Client: How does an antibody grip a surface crowded with carboxylates, with only scattered nonpolar side chains between them? That is the problem at this site on a nuclear transport factor 2 family protein from Flavobacteriaceae.

The target is: MSYKDLVTDFLYSEYYKDKSVFKDFVHPKLELNWNSSDGFLKLDFDGFFEMVQNMGKTFVALTPEFSHIFAENNKVCVRFTYHVETLEHEESLPLAHFMSIWEVEDEKIRKGFLMSHAADDSVDNIFSYIEN

The starting Fv is: VH: QVQLQQSDAELVKPGASVKISCKASGYTGTVFAMHWAKQKPEQGLEWIGYIVINVGYAKYNEKFKGKATLTADKSSSTAYMQLNSLTSEDSAVYFCKRGALRHWGQGTTLTVSS VL: DIQMTQSPASLSVSVGETVTITCRASENINDFLAWYQQKQGKSPQLLVYAADKLADGVPSRFSGSGSGTQYSLKINSLQSEDFGSYYCQHYRRFPYTFGGGTRLEIK

Backbone model:
């Protein structure tokens, strides 16, 4: 499995709802650096799982939409939007936009460097994540 | 209102292949998963897999790998399920379904007989 | 795979009675549990999601409960239109497996 395939499968997985799925993809020595409009978080394995489990309680599904994915050695760059299916909505809606770098070690996510902000519903912002 | 329209019932011979369609309408979102399920009389429901319409990413129940192939046409919002090497065990009603929980298609009955 | 064990397989009951259908998951599914009703010849329809939340338009005589590995659907004061089949489904991780179903017949 290529590094790109591993990161793709991780982002499409239910890691946010299921600890066994999370353990299949995430290295026990995870180091995640996440800059969002709400500030900076540095998370380890337990911290990352706890945060995504809390977010996932209100989601039925998260689905990524990639604008770009490429790899150099064990580093995978992904620019994507997460779309969320919630309990209240029939349509999947954009949740957040990400620029991310993932580092793979021992066939698992060892490090992550994320920048994100909450999605807005403006047409121009949404379409910047969809290639024309 | 999301509506799902599936293709008509099929009668086919063992060993053949069939392609079942599911057209979504009333939905204007960019990205969603179309799920598929199988129902045999007296045996209940089985989840087959899903495909993300706008992207083409597909995930399968291991039981159906090699049996089912999921594809999609973004421009017409139509998902397809191809079933290969048909046997009588494949005779069932097949449903498409938008998202994990809601909006089932009307079902497509597949009959495999000699 | 997470397996769902649903019981009973069938019930014959009178209008006005209270019915409880159960699903047991082979592992904790964290309330990622849905219930469906299916009338003969029709598609399943969502009744309950997140173990205990009613879908829009579902009568209040339906309720879901449970947590962890044990979940129930209760129908109070059964009406003649409630006959049909009922299925649980978890949606915690793939594959999203269903319970074996419960056929509800009105006496």
């Amino acid at each position: 499995m290529s590094y790109k395939d591993l990161v793709t499968d991780f982002l499409y997985s239910e890691y946010y709802k299921d600890k066994s799925v999370f353990k299949d993809f995430v290295h026990p020595k995870l180091e995640l650096n996440w800059n969002s409009s709400d500030g900076f978080l540095k998370l380890d394995f337990d911290g990352f799982f706890e945060m995504v489990q809390n977010m996932g309680k209100t989601f039925v599904a998260l689905t990524p939409e990639f604008s770009h994915i490429f790899a150099e050695n064990n580093k995978v760059c992904v620019r994507f939007t997460y779309h969320v299916e919630t309990l209240e909505h029939e349509e999947s809606l954009p949740l957040a936009h990400f620029m991310s770098i993932w580092e793979v070690e021992d066939e698992k996510i060892r490090k992550g460097f994320l920048m994100s902000h909450a999605a807005d519903d403006s047409v121009d912002n949404i379409f910047s994540y969809i290639e024309n | 209102q999301v509506q799902l329209q599936q293709s008509d019932a099929e009668l086919v011979k063992p060993g053949a292949s069939v392609k079942i369609s599911c057209k979504a309408s009333g939905y204007t979102g960019t990205v969603f998963a179309m799920h598929w399920a199988k129902q045999k009389p007296e045996q209940g429901l089985e989840w087959i897999g899903y495909i993300v319409i706008n992207v083409g990413y597909a995930k399968y129940n291991e039981k159906f790998k090699g049996k089912a192939t999921l594809t999609a046409d973004k421009s017409s919002s139509t998902a397809y399920m191809q079933l290969n090497s048909l046997t009588s065990e494949d005779s069932a009603v097949y449903f498409c379904k938008r998202g994990a929980l809601r909006h089932w298609g009307q079902g497509t009955t597949l009959t495999v007989s000699s | 795979d997470i397996q769902m064990t649903q019981s009973p397989a069938s019930l014959s009951v009178s209008v006005g009675e209270t019915v409880t259908i159960t699903c047991r998951a082979s592992e904790n599914i964290n309330d990622f549990l849905a219930w469906y009703q299916q009338k003969q010849g029709k598609s399943p329809q969502l009744l309950v999601y997140a173990a205990d939340k009613l879908a829009d338009g579902v009568p209040s005589r339906f309720s879901g409960s449970g947590s962890g590995t044990q979940y129930s659907l209760k129908i109070n004061s059964l009406q003649s239109e409630d006959f049909g089949s009922y299925y649980c489904q978890h949606y915690r991780r793939f594959p999203y497996t269903f319970g074996g179903g419960t056929r509800l017949e009105i006496k």

Consultant: Polar groups give up water when they are covered, so they need suitable partners in return. Every structure and binding effect we discuss is computed, not measured. H: and L: mark the antibody's heavy and light chains, target residues have no prefix, and numbering is sequential along each chain. Each candidate is compared with the reference, the best design so far.

Client: If L:F32→Y were made, would you call the result a stronger or weaker binder?

Consultant: Neither; it is predicted to be comparable. This CDR-L1 ring still lies against target K17, and the added hydroxyl hydrogen-bonds to the G56 backbone. That bond may only repay the cost of taking the hydroxyl out of water. The starting design remains the reference.

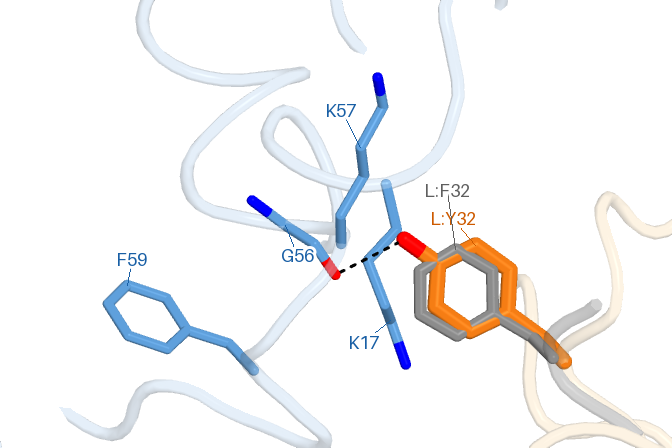
L:F32→Y beside target K17 and G56, with the old side chain gray, the new one orange and target residues blue. In every panel, a dashed line is a polar contact in that particular model; the text counts only contacts that most of the models share.

Client: What happens to binding if we go with H:Y57→H?

Consultant: It is roughly unchanged in the prediction. The CDR-H2 tyrosine rests on helix residues T8 and Y12 and hydrogen-bonds to D9. The smaller histidine keeps only the Y12 contact, which suggests the others contribute little. Tyrosine stays.

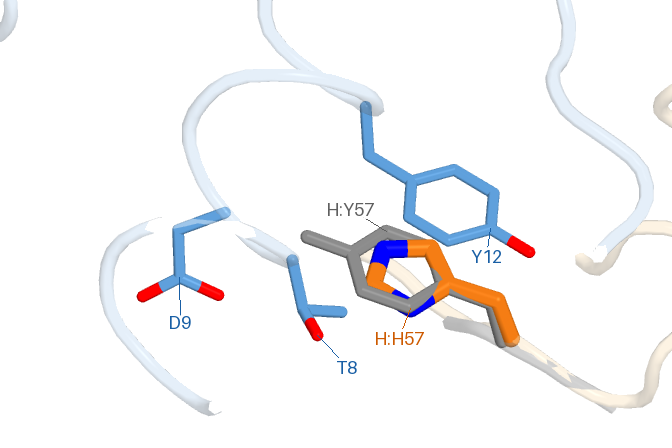
H:Y57→H with target T8, D9 and Y12.

Client: Give a verdict on L:F32→L: tighter, looser, or same binding?

Consultant: The same, as modelled. Leucine leans on K17 as phenylalanine does, so that contact apparently needs no aromatic ring. Hydrogen bonds come and go elsewhere, and the mutation is not kept.

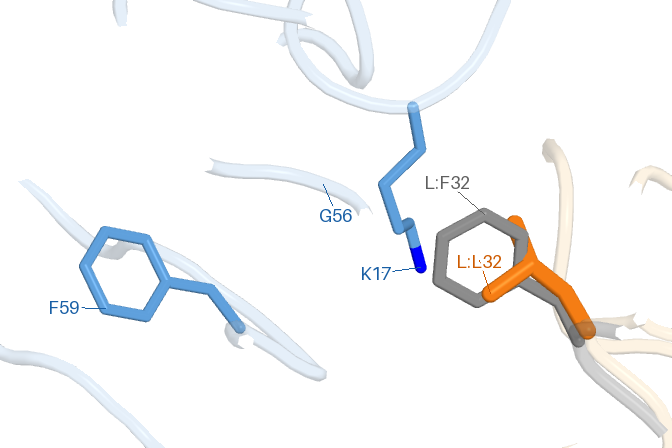
L:F32→L with target K17, G56 and F59.

Client: If the reference acquires H:V55→D, which direction would binding move?

Consultant: Upward, by a large predicted margin. Valine in CDR-H2 only grazes Y12, whereas aspartate hydrogen-bonds to it. A carboxylate is a good acceptor for a tyrosine hydroxyl, which probably explains why an acid helps even on this acidic target. The gain comes despite losses elsewhere, including the bond from H:N54 to E65. This becomes the reference.

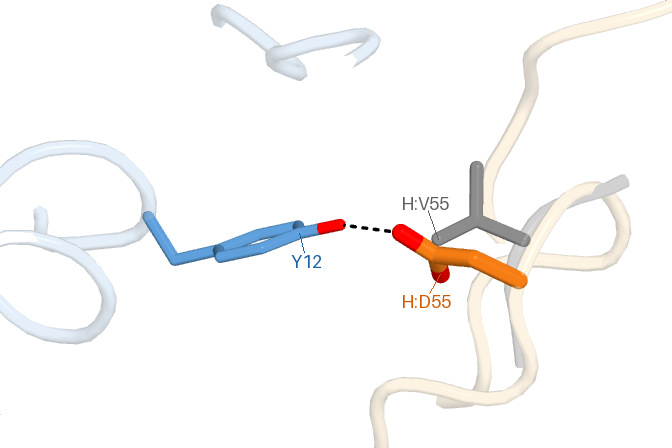
H:V55→D with target Y12.

Client: Would H:Y50→R make a stronger or weaker binder?

Consultant: Neither, by the prediction. Tyrosine at this CDR-H2 position hardly reaches Y12, while arginine hydrogen-bonds to its backbone. Pinning down a long, well-hydrated side chain may cost what the bond returns. The reference stands.

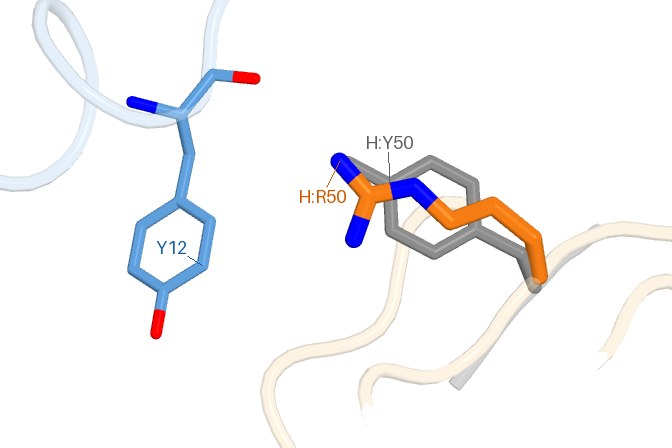
H:Y50→R with target Y12.

Client: What happens if we go with L:K53→H?

Consultant: Nothing really; computed binding is about the same. In the current reference this CDR-L2 lysine has no lasting contact with the target, and histidine finds none either. We keep lysine.

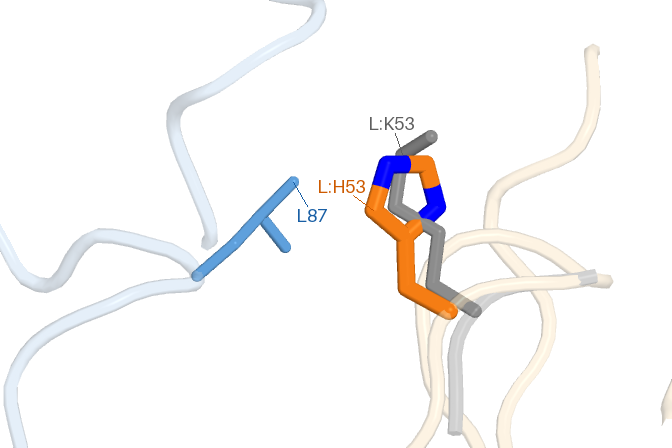
L:K53→H with target L87.

Client: Your verdict on H:R102→K, L:F32→Y and L:R92→N together: tighter, looser, or the same?

Consultant: Tighter, as predicted. In CDR-H3, H:R102 touches L87 and bonds to its backbone, while lysine instead forms a salt bridge with E90. L:Y32 keeps the K17 contact and adds a bond to the G56 backbone. In CDR-L3, L:N92 stays against D18, replacing a salt bridge with a hydrogen bond. Nearby, L:N30 gains a bond to the K17 backbone, while L:Y96 loses its bond to K17.

The tyrosine made little difference alone, so the benefit may lie in the other mutations or in the combination. All three enter the reference.

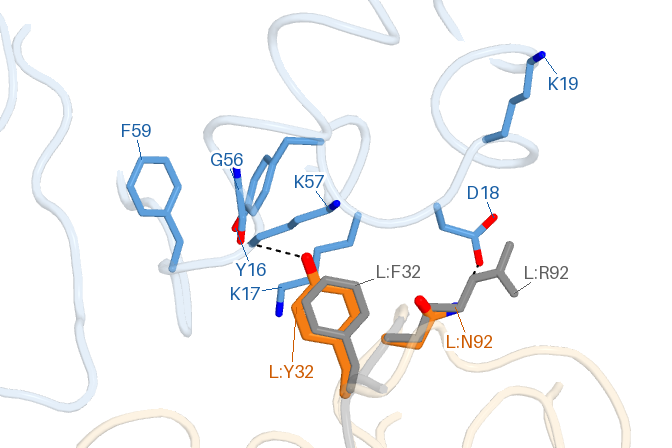
L:F32→Y and L:R92→N with target K17, D18 and G56.

Client: Suppose it then acquires H:Y57→I, H:H103→N and L:Y32→M. Which way does binding move?

Consultant: Sharply downward, the prediction says. H:I57 still touches Y12 but gives up T8 and the bond to D9. In CDR-H3, H:N103 scarcely reaches E90, to which histidine hydrogen-bonds. L:M32 lies against K17 and G56 but has no hydroxyl for the backbone bond. Shedding polar contacts across the site at once plausibly adds up, though no single mutation can be blamed. None is kept.

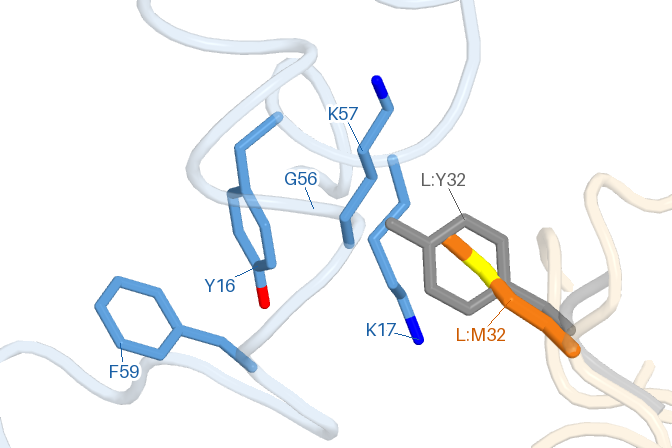
L:Y32→M with target K17 and G56.

Client: With H:Y57→W, would you call the binder stronger or weaker?

Consultant: Neither; modelled binding is comparable. Tryptophan spreads over T8, D9 and Y12 but lacks tyrosine's hydrogen bond to D9. As with histidine, a ring that still meets Y12 seems sufficient, and extra bulk brings no evident benefit. The reference is unchanged.

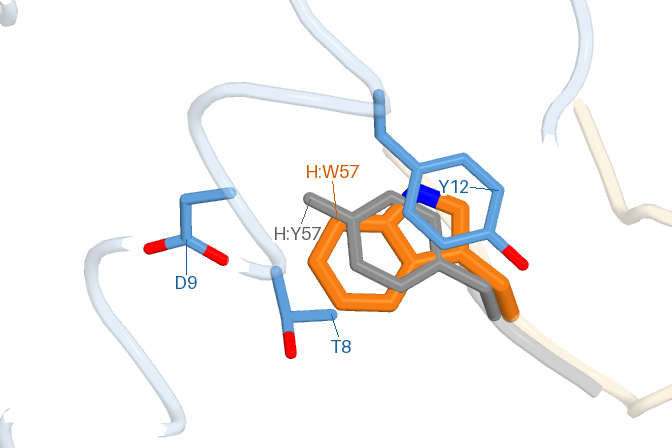
H:Y57→W with target T8, D9 and Y12.

Client: What does H:A33→K do to binding?

Consultant: It improves in the prediction. Alanine in CDR-H1 makes no steady contact, but lysine is long enough to donate a hydrogen bond to the backbone of L62, in a target strand. That reach probably accounts for the gain, perhaps helped by positive charge near an acidic surface. The salt bridge from H:K102 to E90 disappears, so it looks dispensable. H:K33 joins the reference.

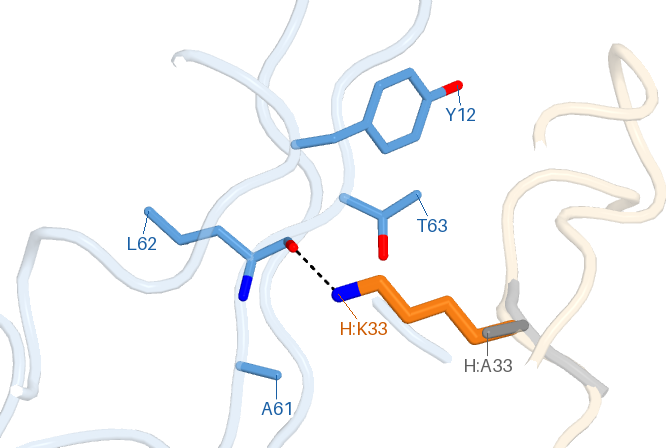
H:A33→K with target Y12, A61, L62 and T63.

Client: Tighter, looser, or the same for H:D55→W, H:L101→Y and L:Y91→D?

Consultant: Far looser, as computed. H:W55 trades the hydrogen bond to Y12 for packing against Y12, F66 and I69. H:Y101 touches V60, as leucine does. L:D91 keeps its backbone bond to K17 and adds a salt bridge there, but abandons the tyrosine's contact with V60. H:K33 also loses its bond to L62.

The bonds associated with earlier gains are gone and V60 is less covered, which may outweigh the new contacts. The individual effects cannot be separated, and the candidate is dropped.

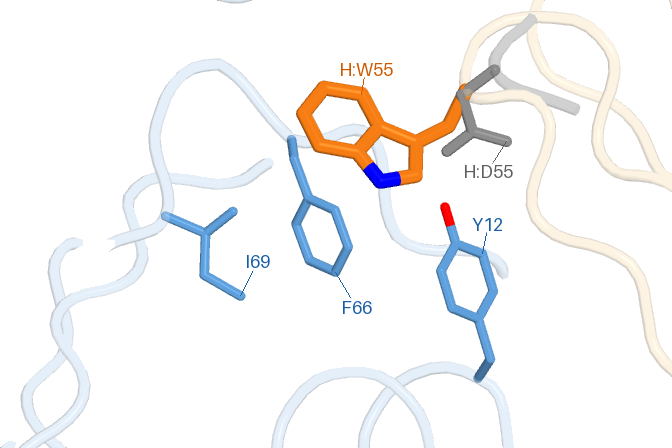
H:D55→W with target Y12, F66 and I69.

Client: If the reference takes on H:V52→K, H:R98→W and L:Y32→L, where does binding go?

Consultant: Downward, according to the prediction. In CDR-H2, H:K52 retains valine's packing against Y12 and T63, bonds to Y12 and the P64 backbone, and pairs with E65. But H:W98 in CDR-H3 only brushes E90 and E91, losing arginine's bond to the E90 backbone. L:L32 loses the G56 bond, and H:K33 shifts from the L62 backbone to T63.

The new contacts apparently fail to make up for those lost backbone bonds, although the responsible mutation is uncertain. We keep the reference.

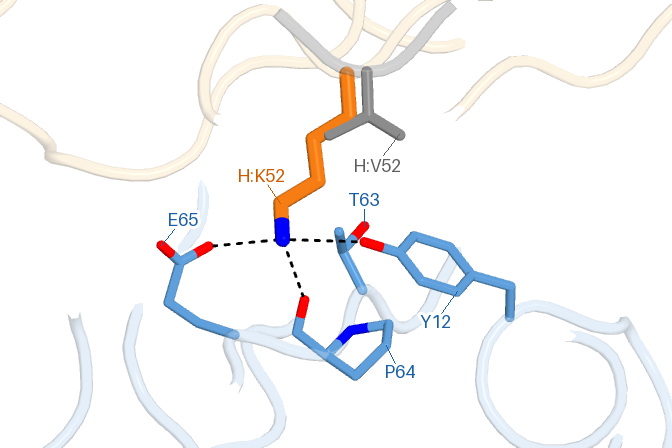
H:V52→K with target Y12, T63, P64 and E65.

Client: Is the binder stronger or weaker with H:L101→T alone?

Consultant: Weaker, as modelled. This CDR-H3 leucine sits against V60, a nonpolar spot in a polar site. Threonine is shorter and more polar, leaves V60, and only skims E85 and L87. With just one mutation involved, lost hydrophobic packing is the likely cause. Leucine stays.

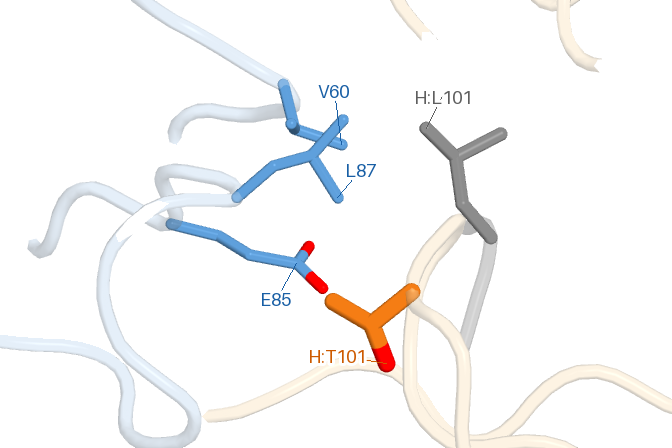
H:L101→T with target V60, E85 and L87.

Client: What happens to binding with H:Y27→I?

Consultant: It is expected to stay roughly level. Either side chain in CDR-H1 rests against E91, and with isoleucine H:V2 also touches E90. The position seems to need neither the ring nor the hydroxyl. The mutation is not carried forward.

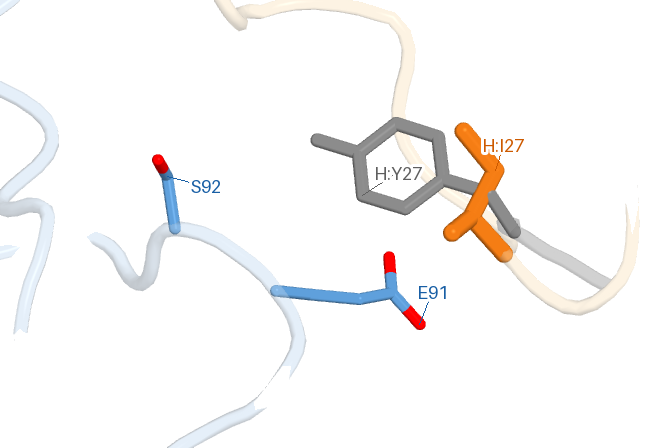
H:Y27→I with target E91 and S92.

Client: Give a verdict on H:H103→V: tighter, looser, or the same?

Consultant: The same, in the prediction. Valine gives up histidine's hydrogen bond to E90 and has no stable contact of its own, while H:V2 settles against E90. The bond seems either minor or replaceable, so its loss alone is unlikely to explain the earlier drop in the candidate containing H:N103. Histidine remains.

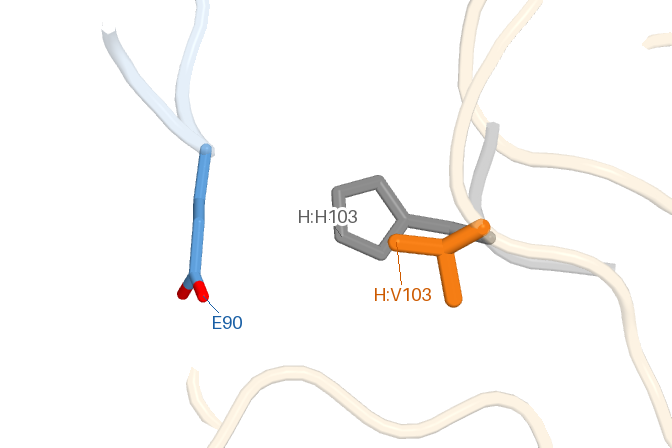
H:H103→V with target E90.

Client: And if the reference acquires H:Y50→F, which direction would binding move?

Consultant: Probably nowhere; the prediction stays flat. Removing the hydroxyl ends a marginal contact with Y12, while elsewhere H:K33 gains a bond to T63 and H:V2 meets E90. Tyrosine, arginine and phenylalanine fare alike here, suggesting a tolerant position. The reference holds.

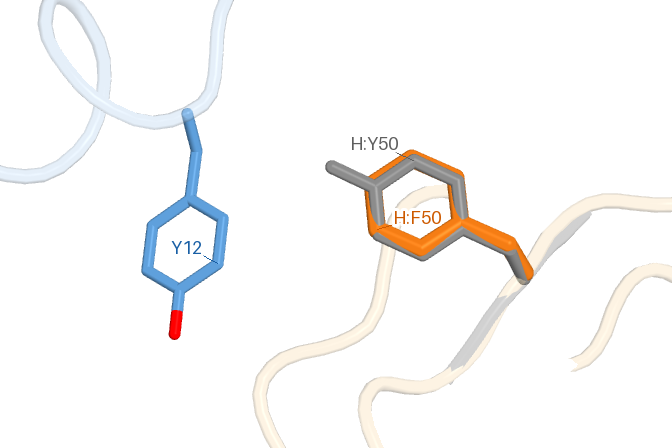
H:Y50→F with target Y12.

Client: Which design comes out best overall?

Consultant: The one carrying H:A33→K, H:V55→D, H:R102→K, L:F32→Y and L:R92→N. It is predicted to bind far better than the starting design, and its interface is modelled with confidence.

Its sequence is: VH: QVQLQQSDAELVKPGASVKISCKASGYTGTVFKMHWAKQKPEQGLEWIGYIVINDGYAKYNEKFKGKATLTADKSSSTAYMQLNSLTSEDSAVYFCKRGALKHWGQGTTLTVSS VL: DIQMTQSPASLSVSVGETVTITCRASENINDYLAWYQQKQGKSPQLLVYAADKLADGVPSRFSGSGSGTQYSLKINSLQSEDFGSYYCQHYNRFPYTFGGGTRLEIK

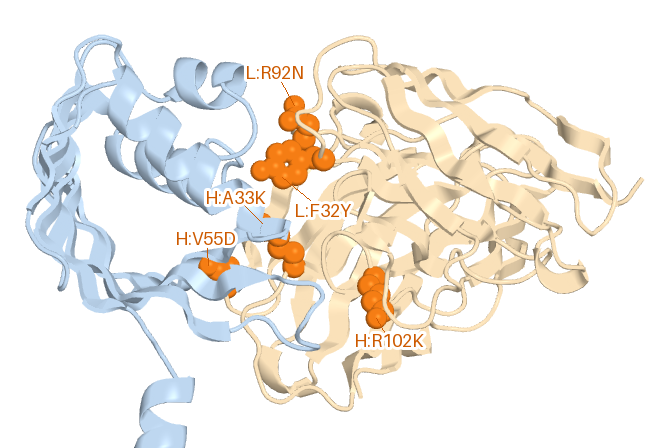
The final complex, with the target pale blue, the binder pale orange and side chains that differ from the start as orange spheres.

Client: So what does this target want from a binder?

Consultant: The predictions favor well-placed polar partners around a small hydrophobic contact. The clearest evidence supports a short acceptor, H:D55, for target Y12; a long donor, H:K33, for the L62 backbone; and a nonpolar side chain, H:L101, against V60. They also favor H:K102, L:Y32 and L:N92 as a set, which in the final design meet L87, the K17 and G56 patch, and D18 respectively. Keeping H:R98 on the E90 backbone and L:Y91 on V60 looks prudent, though that rests on combined mutations.

H:Y27, H:Y50, H:H103 and L:K53 tolerate the single replacements tried, and H:Y57 accepts other rings. The predictions argue against a small polar residue in place of H:L101, against stripping several hydrogen bonds at once, and against adding bulk or salt bridges at the expense of the bonds to Y12 and the target's backbone.